# Mutating a minibinder against a Sphingomonas nuclear transport factor 2 family protein

The target was a nuclear transport factor 2 family protein from Sphingomonas, or possibly one domain of it.

Target sequence: MSDAPTTADRLLYAYEQWHETKGQSAHLFLELLADDVRLRSVLNPPELHPLADARIGIERARDYLTSLTIAMELIDHPTHQLIVDGDTIVWVGSCRWRDRKTGREIATPKVDIWHFKGGKCVSLMEMYDTLGFARLNGLV

Starting minibinder sequence: ELVRKSFDLEEVIRSDGILRVSLAGAEAEVRAERDELGRPTVRVLETSDPDVHFATYTNPGRLVVLAHER

Modelled complex:
């Protein structure tokens, strides 16, 4: 039975390409985002790091991904599990990044919670080790 | 180009836990089993073409296999 790729298929593909291309495939994530998407993370308060700011709208999301890959080198971003429950998709995995300026690395488990509406993501919450990130940036 | 096939997860687990699938002009061997807590675990064991990438996930009752050319 031949079916068109589902939203979950496209999301897993985006993560697999992100890992495989070492962060050179941001367009695959961007095409899944609604124009009014809200991107957030557990890194808080926002003044601790520019990447902590919530991103509202697809242009802000593009700016986030661009800034991330300019500042950081992706070493790996493997998928461990994809949990699909209707319009809610949870990606479970890990990532390792190297700060391009300092050479310091962070490795952390990661959970991304995606909420879709009409095949486009309206909300994404990224969860990871904030202590490791704060130490990477000399905040503690 | 991303292509997919979907399979009955329980049938795969019952039939030795090994699924052989052809997608995107390549073949893959996929293992599916349940761990001690009853959770499905799936991994791609071997593929016939290094230019074709395979990935998997499960839904209740289903095993999905994805493939695309690198």
């Amino acid at each position: 039975m031949s079916d068109a790729p589902t939203t979950a298929d496209r999301l897993l593909y985006a993560y697999e390409q992100w890992h495989e291309t070492k962060g050179q495939s941001a367009h695959l994530f961007l095409e899944l985002l609604a124009d009014d998407v809200r991107l957030r993370s557990v890194l808080n308060p926002p003044e601790l790091h520019p990447l902590a700011d919530a991103r509202i709208g697809i242009e802000r999301a593009r700016d986030y991904l661009t800034s991330l890959t300019i500042a950081m080198e992706l070493i790996d971003h493997p998928t461990h599990q994809l949990i699909v429950d209707g319009d809610t998709i949870v990606w479970v995995g890990s990532c390792r990044w190297r700060d391009r300026k300092t050479g310091r690395e962070i490795a952390t488990p990661k959970v991304d919670i995606w909420h879709f509406k009409g095949g486009k993501c309206v909300s994404l919450m990224e969860m990871y080790d904030t202590l490791g990130f704060a130490r990477l940036n000399g905040l503690v | 180009e991303l292509v997919r096939k979907s399979f009955d997860l329980e049938e795969v687990i019952r039939s030795d836990g090994i699924l052989r699938v052809s997608l995107a002009g390549a073949e893959a061997e996929v293992r599916a089993e349940r761990d001690e807590l009853g959770r499905p675990t799936v991994r791609v064991l071997e593929t016939s073409d290094p230019d074709v990438h395979f990935a998997t996930y499960t839904n209740p009752g289903r095993l999905v296999v994805l493939a695309h050319e690198r």

All structures and changes in binding described here were computed, not measured.

## Candidate 1: His53 to Arg

Mutating His53 to Arg, in the binder's fifth strand, left predicted binding about the same. The histidine had formed a hydrogen bond with Glu16 on a target helix, and the longer, positively charged arginine made salt bridges to both Glu16 and Glu20. Binder Tyr57, however, lost contact with target Leu12, which may have offset any gain. The starting design remained the parent sequence.

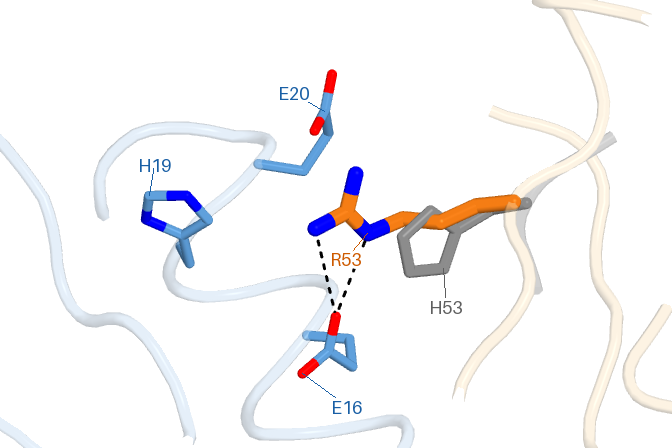
His53 to Arg, with the old side chain in gray, the new one in orange, and target Glu16, His19 and Glu20 in blue. The close-ups each come from a single predicted structure, whose polar contacts are dashed; the description keeps to bonds found in a majority of the models.

## Candidate 2: Tyr57 to Leu

With Tyr57 changed to Leu in the same strand, the design ranked far worse and was set aside. The tyrosine had nestled among target Ala8, Asp9, Leu12, Leu82 and Val84, bridging helix and strand residues while hydrogen bonding to Asp9. The mutant could not be placed reliably on the target. Leucine is hydrophobic, but it probably lacked the reach and the polar tip this site called for.

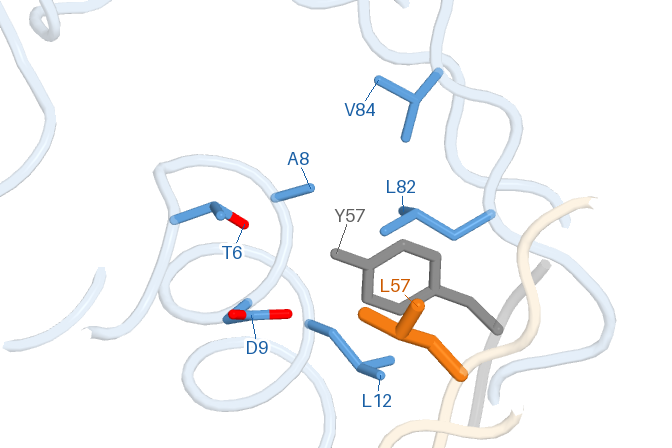
Tyr57 to Leu, shown with target Ala8, Asp9, Leu12, Leu82 and Val84.

## Candidate 3: His53 to Lys

The mutation of His53 to Lys scored about level with the parent sequence and was not kept. Like arginine, lysine replaced the hydrogen bond to target Glu16 with salt bridges to Glu16 and Glu20. Meanwhile, binder Ala55 lost contact with Glu16, and binder His68 lost its hydrogen bond to target Gln17. New charge pairs again came with losses nearby.

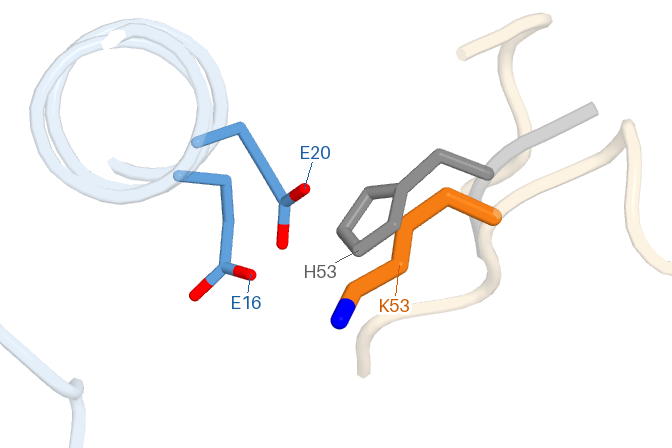
His53 to Lys, beside target Glu16 and Glu20.

## Candidate 4: Thr58 to Asn

Changing Thr58 to Asn, also in the fifth strand, was predicted to improve binding. Both residues only grazed target Leu82, so the contacts did not explain the gain. Side chains alternate sides along a strand, and this neighbor of Tyr57 probably pointed away from the target, making an indirect effect plausible. Asn58 entered the parent sequence.

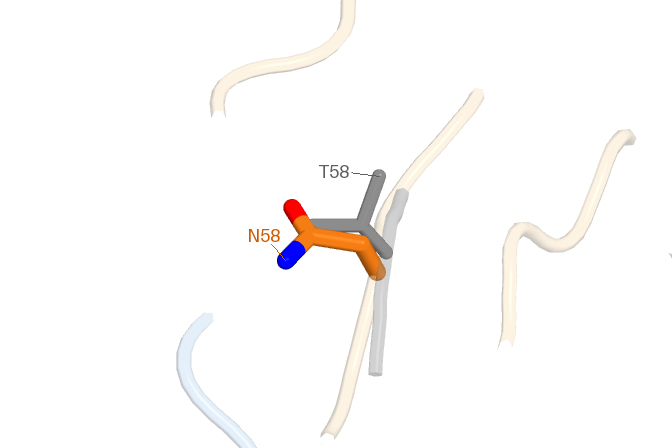
Thr58 to Asn, with no target residue close enough to be drawn.

## Candidate 5: Leu66 to Ala

Replacing Leu66 with Ala in the binder's sixth strand made predicted affinity far lower. The leucine had rested against target Asp9 and Leu12, and without it no dependable model of the complex emerged. Alanine's methyl group likely left too little hydrophobic bulk to cover this part of the helix. Leu66 was retained.

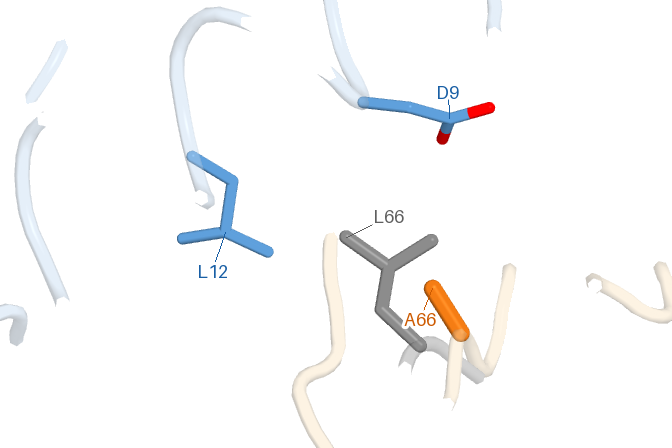
Leu66 to Ala, next to target Asp9 and Leu12.

## Candidate 6: Tyr57 to Lys

A candidate carrying Tyr57 to Lys scored far below the parent sequence and was dropped. Its position on the target was uncertain. Lysine could in principle pair with target Asp9, but its thin, charged side chain seemed a poor substitute for a ring among Ala8, Leu12, Leu82 and Val84. Together with the leucine result, this suggested that neither hydrophobicity nor a polar tip sufficed alone.

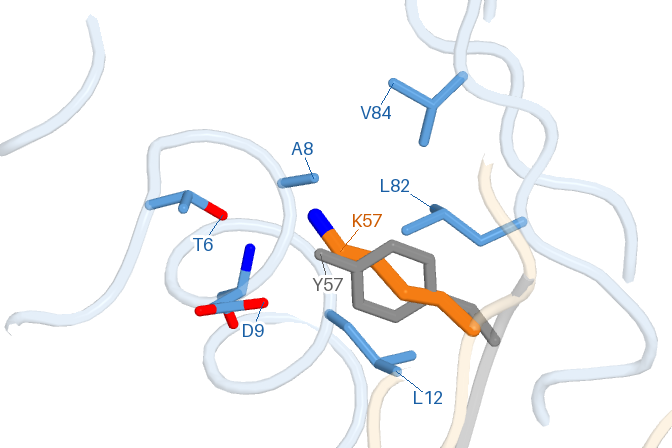
Tyr57 to Lys, laid onto the parent's pose, with target Ala8, Asp9, Leu12, Leu82 and Val84.

## Candidate 7: Thr56 to Ala

The design ranked better when Thr56, in the fifth strand, was mutated to Ala. Neither residue did more than brush target Leu12, but contacts appeared elsewhere: binder Pro60 met target Val84, and binder His68 gained a hydrogen bond to target Glu20. The smaller side chain may have let the strand settle differently against the target. Ala56 joined Asn58 in the parent sequence.

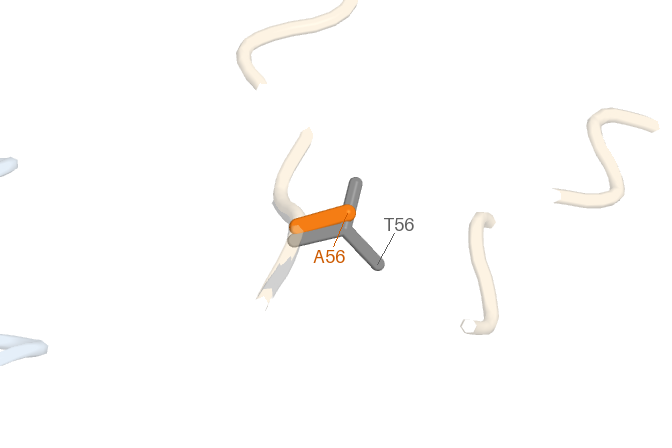
Thr56 to Ala, with no target residue near enough to appear.

## Candidate 8: Arg70 to Met

Mutating the binder's C-terminal Arg70 to Met was predicted to impair binding severely. The arginine had formed a salt bridge with target Glu20, whereas uncharged methionine made only glancing contact. Binder His68 also lost its hydrogen bond to Glu20. The charge pair apparently secured this end of the interface, and Arg70 stayed.

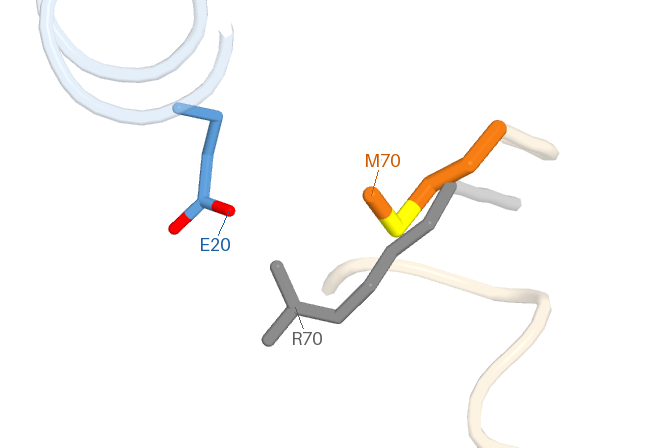
Arg70 to Met, shown with target Glu20.

## Candidate 9: Pro60 to Ile

Exchanging Pro60 for Ile, in the loop after the fifth strand, gave a candidate that ranked far worse. The proline had lain against target Val84, and the mutant had no well-defined placement. Isoleucine would ordinarily suit a valine neighbor, so the loss of proline's backbone constraint, or the added bulk, was a likelier cause than polarity. The parent sequence kept its proline.

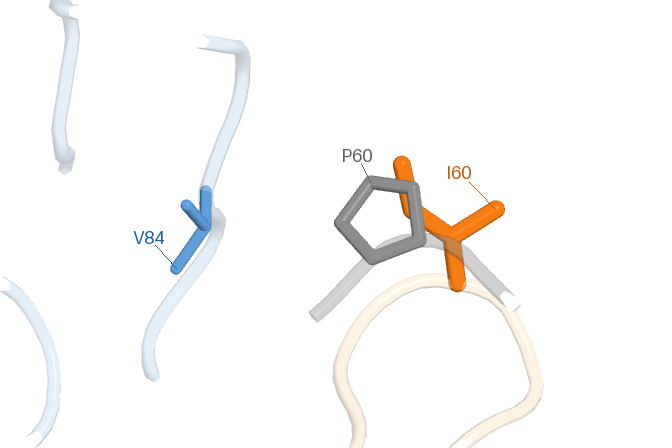
Pro60 to Ile, beside target Val84.

## Candidate 10: His53 to Lys

His53 to Lys, now made in the parent sequence carrying Ala56 and Asn58, scored far below that parent and was discarded. Here the histidine had leaned against target Glu16 and hydrogen bonded to both Glu16 and Glu20, and the lysine version yielded no trustworthy complex. The same mutation had been neutral in candidate 3. Histidine's closer engagement in this background may have left more to lose.

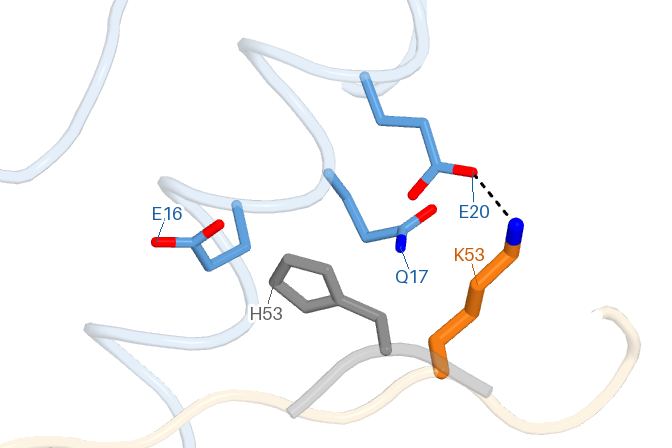
His53 to Lys, with target Glu16, Gln17 and Glu20.

## Candidate 11: Asn58 to Val

Predicted affinity was lower after Asn58 was mutated to Val. Asparagine had skimmed target Leu82 and Val84, and valine skimmed only Leu82. Elsewhere, binder Pro60 lost contact with Val84, and binder His68 lost its hydrogen bond to target Glu20. Valine, like the original threonine, branches at the beta carbon, a shape that may have subtly altered how the strand sat. Asn58 was kept.

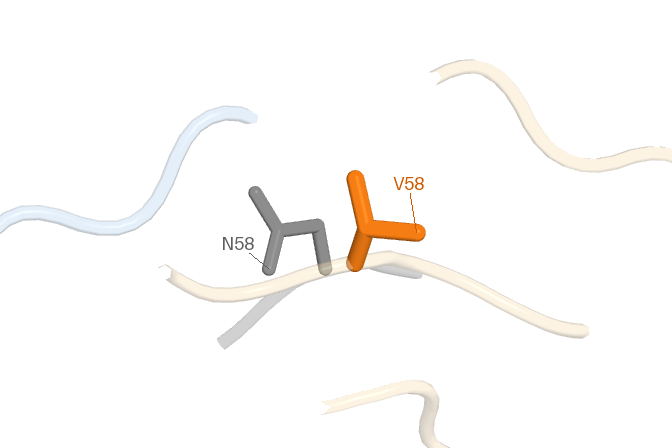
Asn58 to Val, with no target residue within drawing distance.

## Candidate 12: His68 to Arg

Substitution of His68 to Arg, in the sixth strand, ranked far worse than the parent sequence and went no further. The histidine had sat against target Tyr13 and hydrogen bonded to Gln17 and Glu20. With arginine, the binding arrangement could not be predicted reliably. Despite the acidic residues nearby, a long, flexible cation was evidently no replacement for a ring beside Tyr13.

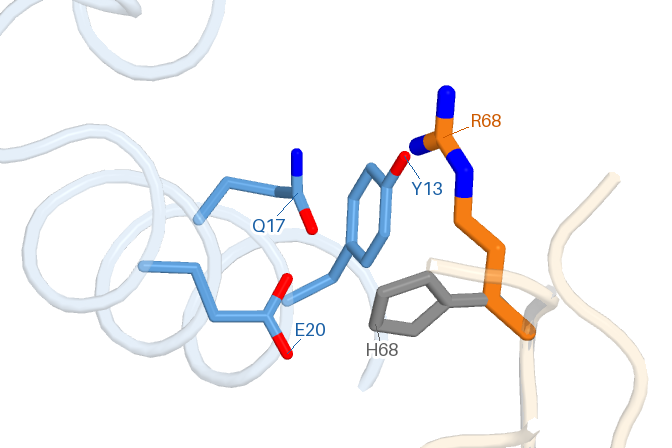
His68 to Arg, laid onto the parent's pose, with target Tyr13, Gln17 and Glu20.

## Candidate 13: Ala56 to Met

Changing Ala56 to Met was predicted to impair binding greatly. Alanine had only lightly touched target Leu12, yet the mutant lacked a credible bound position. Since alanine had also outranked threonine, the site seemed to favor a small residue, perhaps because larger ones crowded their surroundings. Ala56 remained in place.

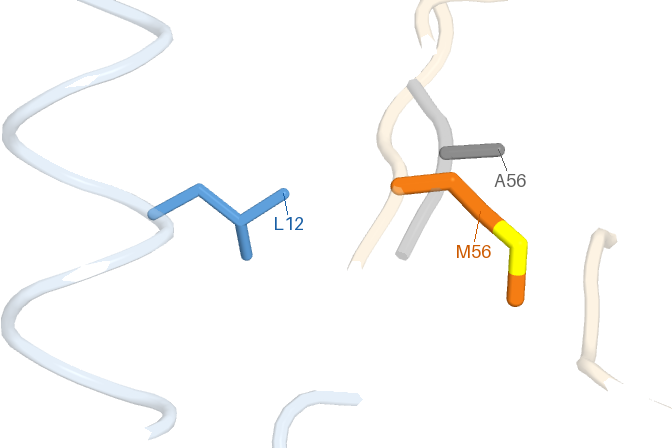
Ala56 to Met, near target Leu12.

## Candidate 14: His68 to Trp

With His68 mutated to Trp, the candidate scored above the parent sequence. Tryptophan kept the contact with target Tyr13 and extended over Glu16, giving up the hydrogen bonds to Gln17 and Glu20. Binder His53 also lost its hydrogen bond and packing with Glu16. The broad indole ring probably covered enough of the helix to outweigh those losses. Trp68 was carried forward with Ala56 and Asn58.

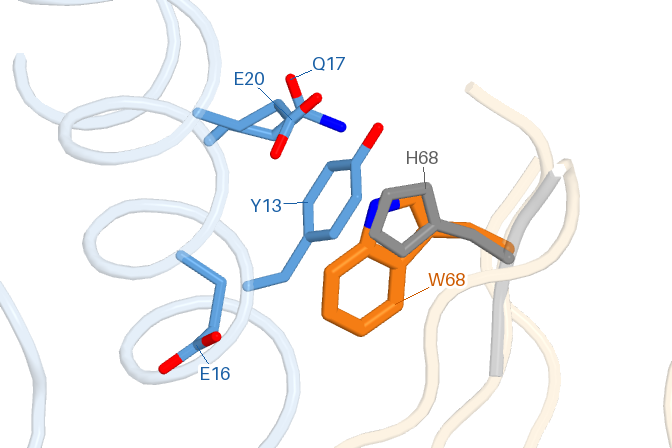
His68 to Trp, shown with target Tyr13, Glu16, Gln17 and Glu20.

## Candidate 15: Leu66 to Arg

The mutation of Leu66 to Arg lowered predicted affinity sharply. Leucine's contacts with target Asp9 and Leu12 gave way to an uncertain complex, even though arginine might have paired with the aspartate. Read alongside the alanine result, this pointed to a need for both size and hydrophobic character. The parent sequence was unchanged.

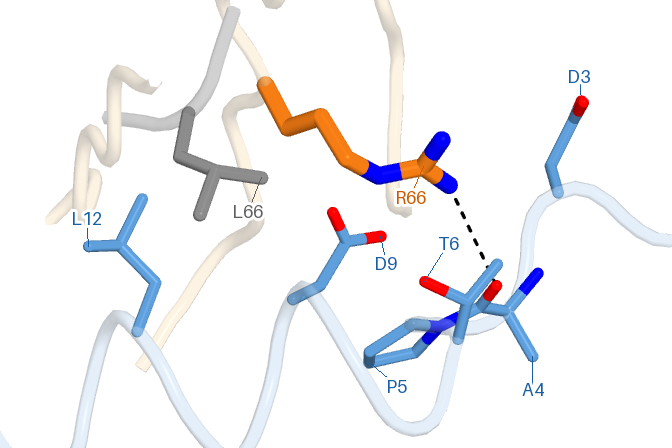
Leu66 to Arg, with target Asp9, Leu12 and the stretch from Asp3 to Thr6.

## Candidate 16: Trp68 to Phe

Mutating Trp68 to Phe produced a design that ranked far worse. Phenylalanine still contacted target Tyr13 and Glu16, but binder His53 lost contact with target Glu20, and binder Pro60 with target Val84. New contacts formed between binder Leu2 and target Arg10, and between binder Arg39 and target His80 and Gln81. The smaller ring may have shifted the binder, or tryptophan's ring NH, a feature shared with histidine, may have mattered. Trp68 was retained.

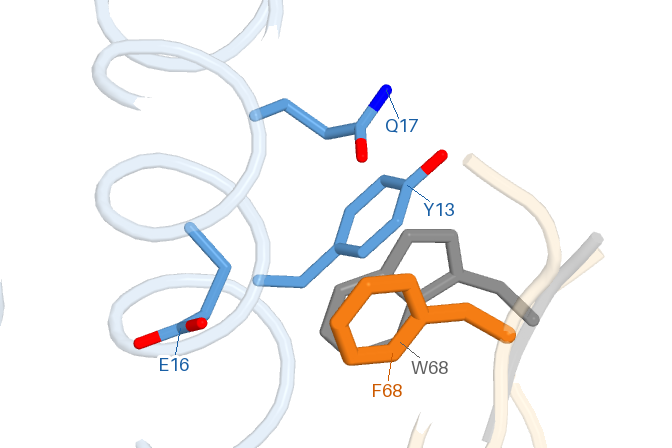
Trp68 to Phe, beside target Tyr13, Glu16 and Gln17.

## The resulting design and what the target favors

The best design was candidate 14, which combined Thr56 to Ala, Thr58 to Asn and His68 to Trp. It ranked far better than the starting design, and its interface was predicted with confidence.

Final minibinder sequence: ELVRKSFDLEEVIRSDGILRVSLAGAEAEVRAERDELGRPTVRVLETSDPDVHFAAYNNPGRLVVLAWER

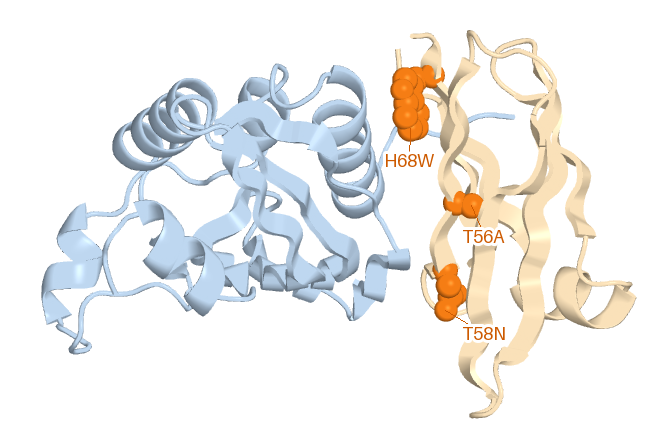
The whole final complex, with the target in pale blue, the binder in pale orange, and the side chains that differ from the start as orange spheres.

The predictions favored a binder that covered the target helix from Ala8 to Glu20 and reached Leu82 and Val84. At the center, they called for tyrosine at binder position 57, combining hydrophobic contact with a hydrogen bond to target Asp9, and for a sizable nonpolar residue, leucine, at 66 against target Leu12. Binder Leu2, Arg4 and Ala55 were never varied, but contributed in the model: Leu2 met target Pro5, Asp9 and Tyr13, Arg4 formed a salt bridge with Asp9, and Ala55 lay against Leu12 and Glu16.

Farther along the helix, the predictions preferred tryptophan at binder position 68, over target Tyr13 and Glu16, and arginine's positive charge at 70, opposite Glu20. Histidine was the safest choice at 53, and proline was preferred at 60, beside target Val84. Alanine at 56 and asparagine at 58 were favored despite scant contact with the target.

The predictions argued against shrinking Tyr57, Leu66 or Trp68, adding bulk at 56, placing a beta-branched residue at 58, or removing Pro60 or the charge at 70. They also discouraged adding positive charge simply because the target offered acidic partners: at binder positions 53, 57, 66 and 68, it was at best neutral and usually much worse for predicted binding.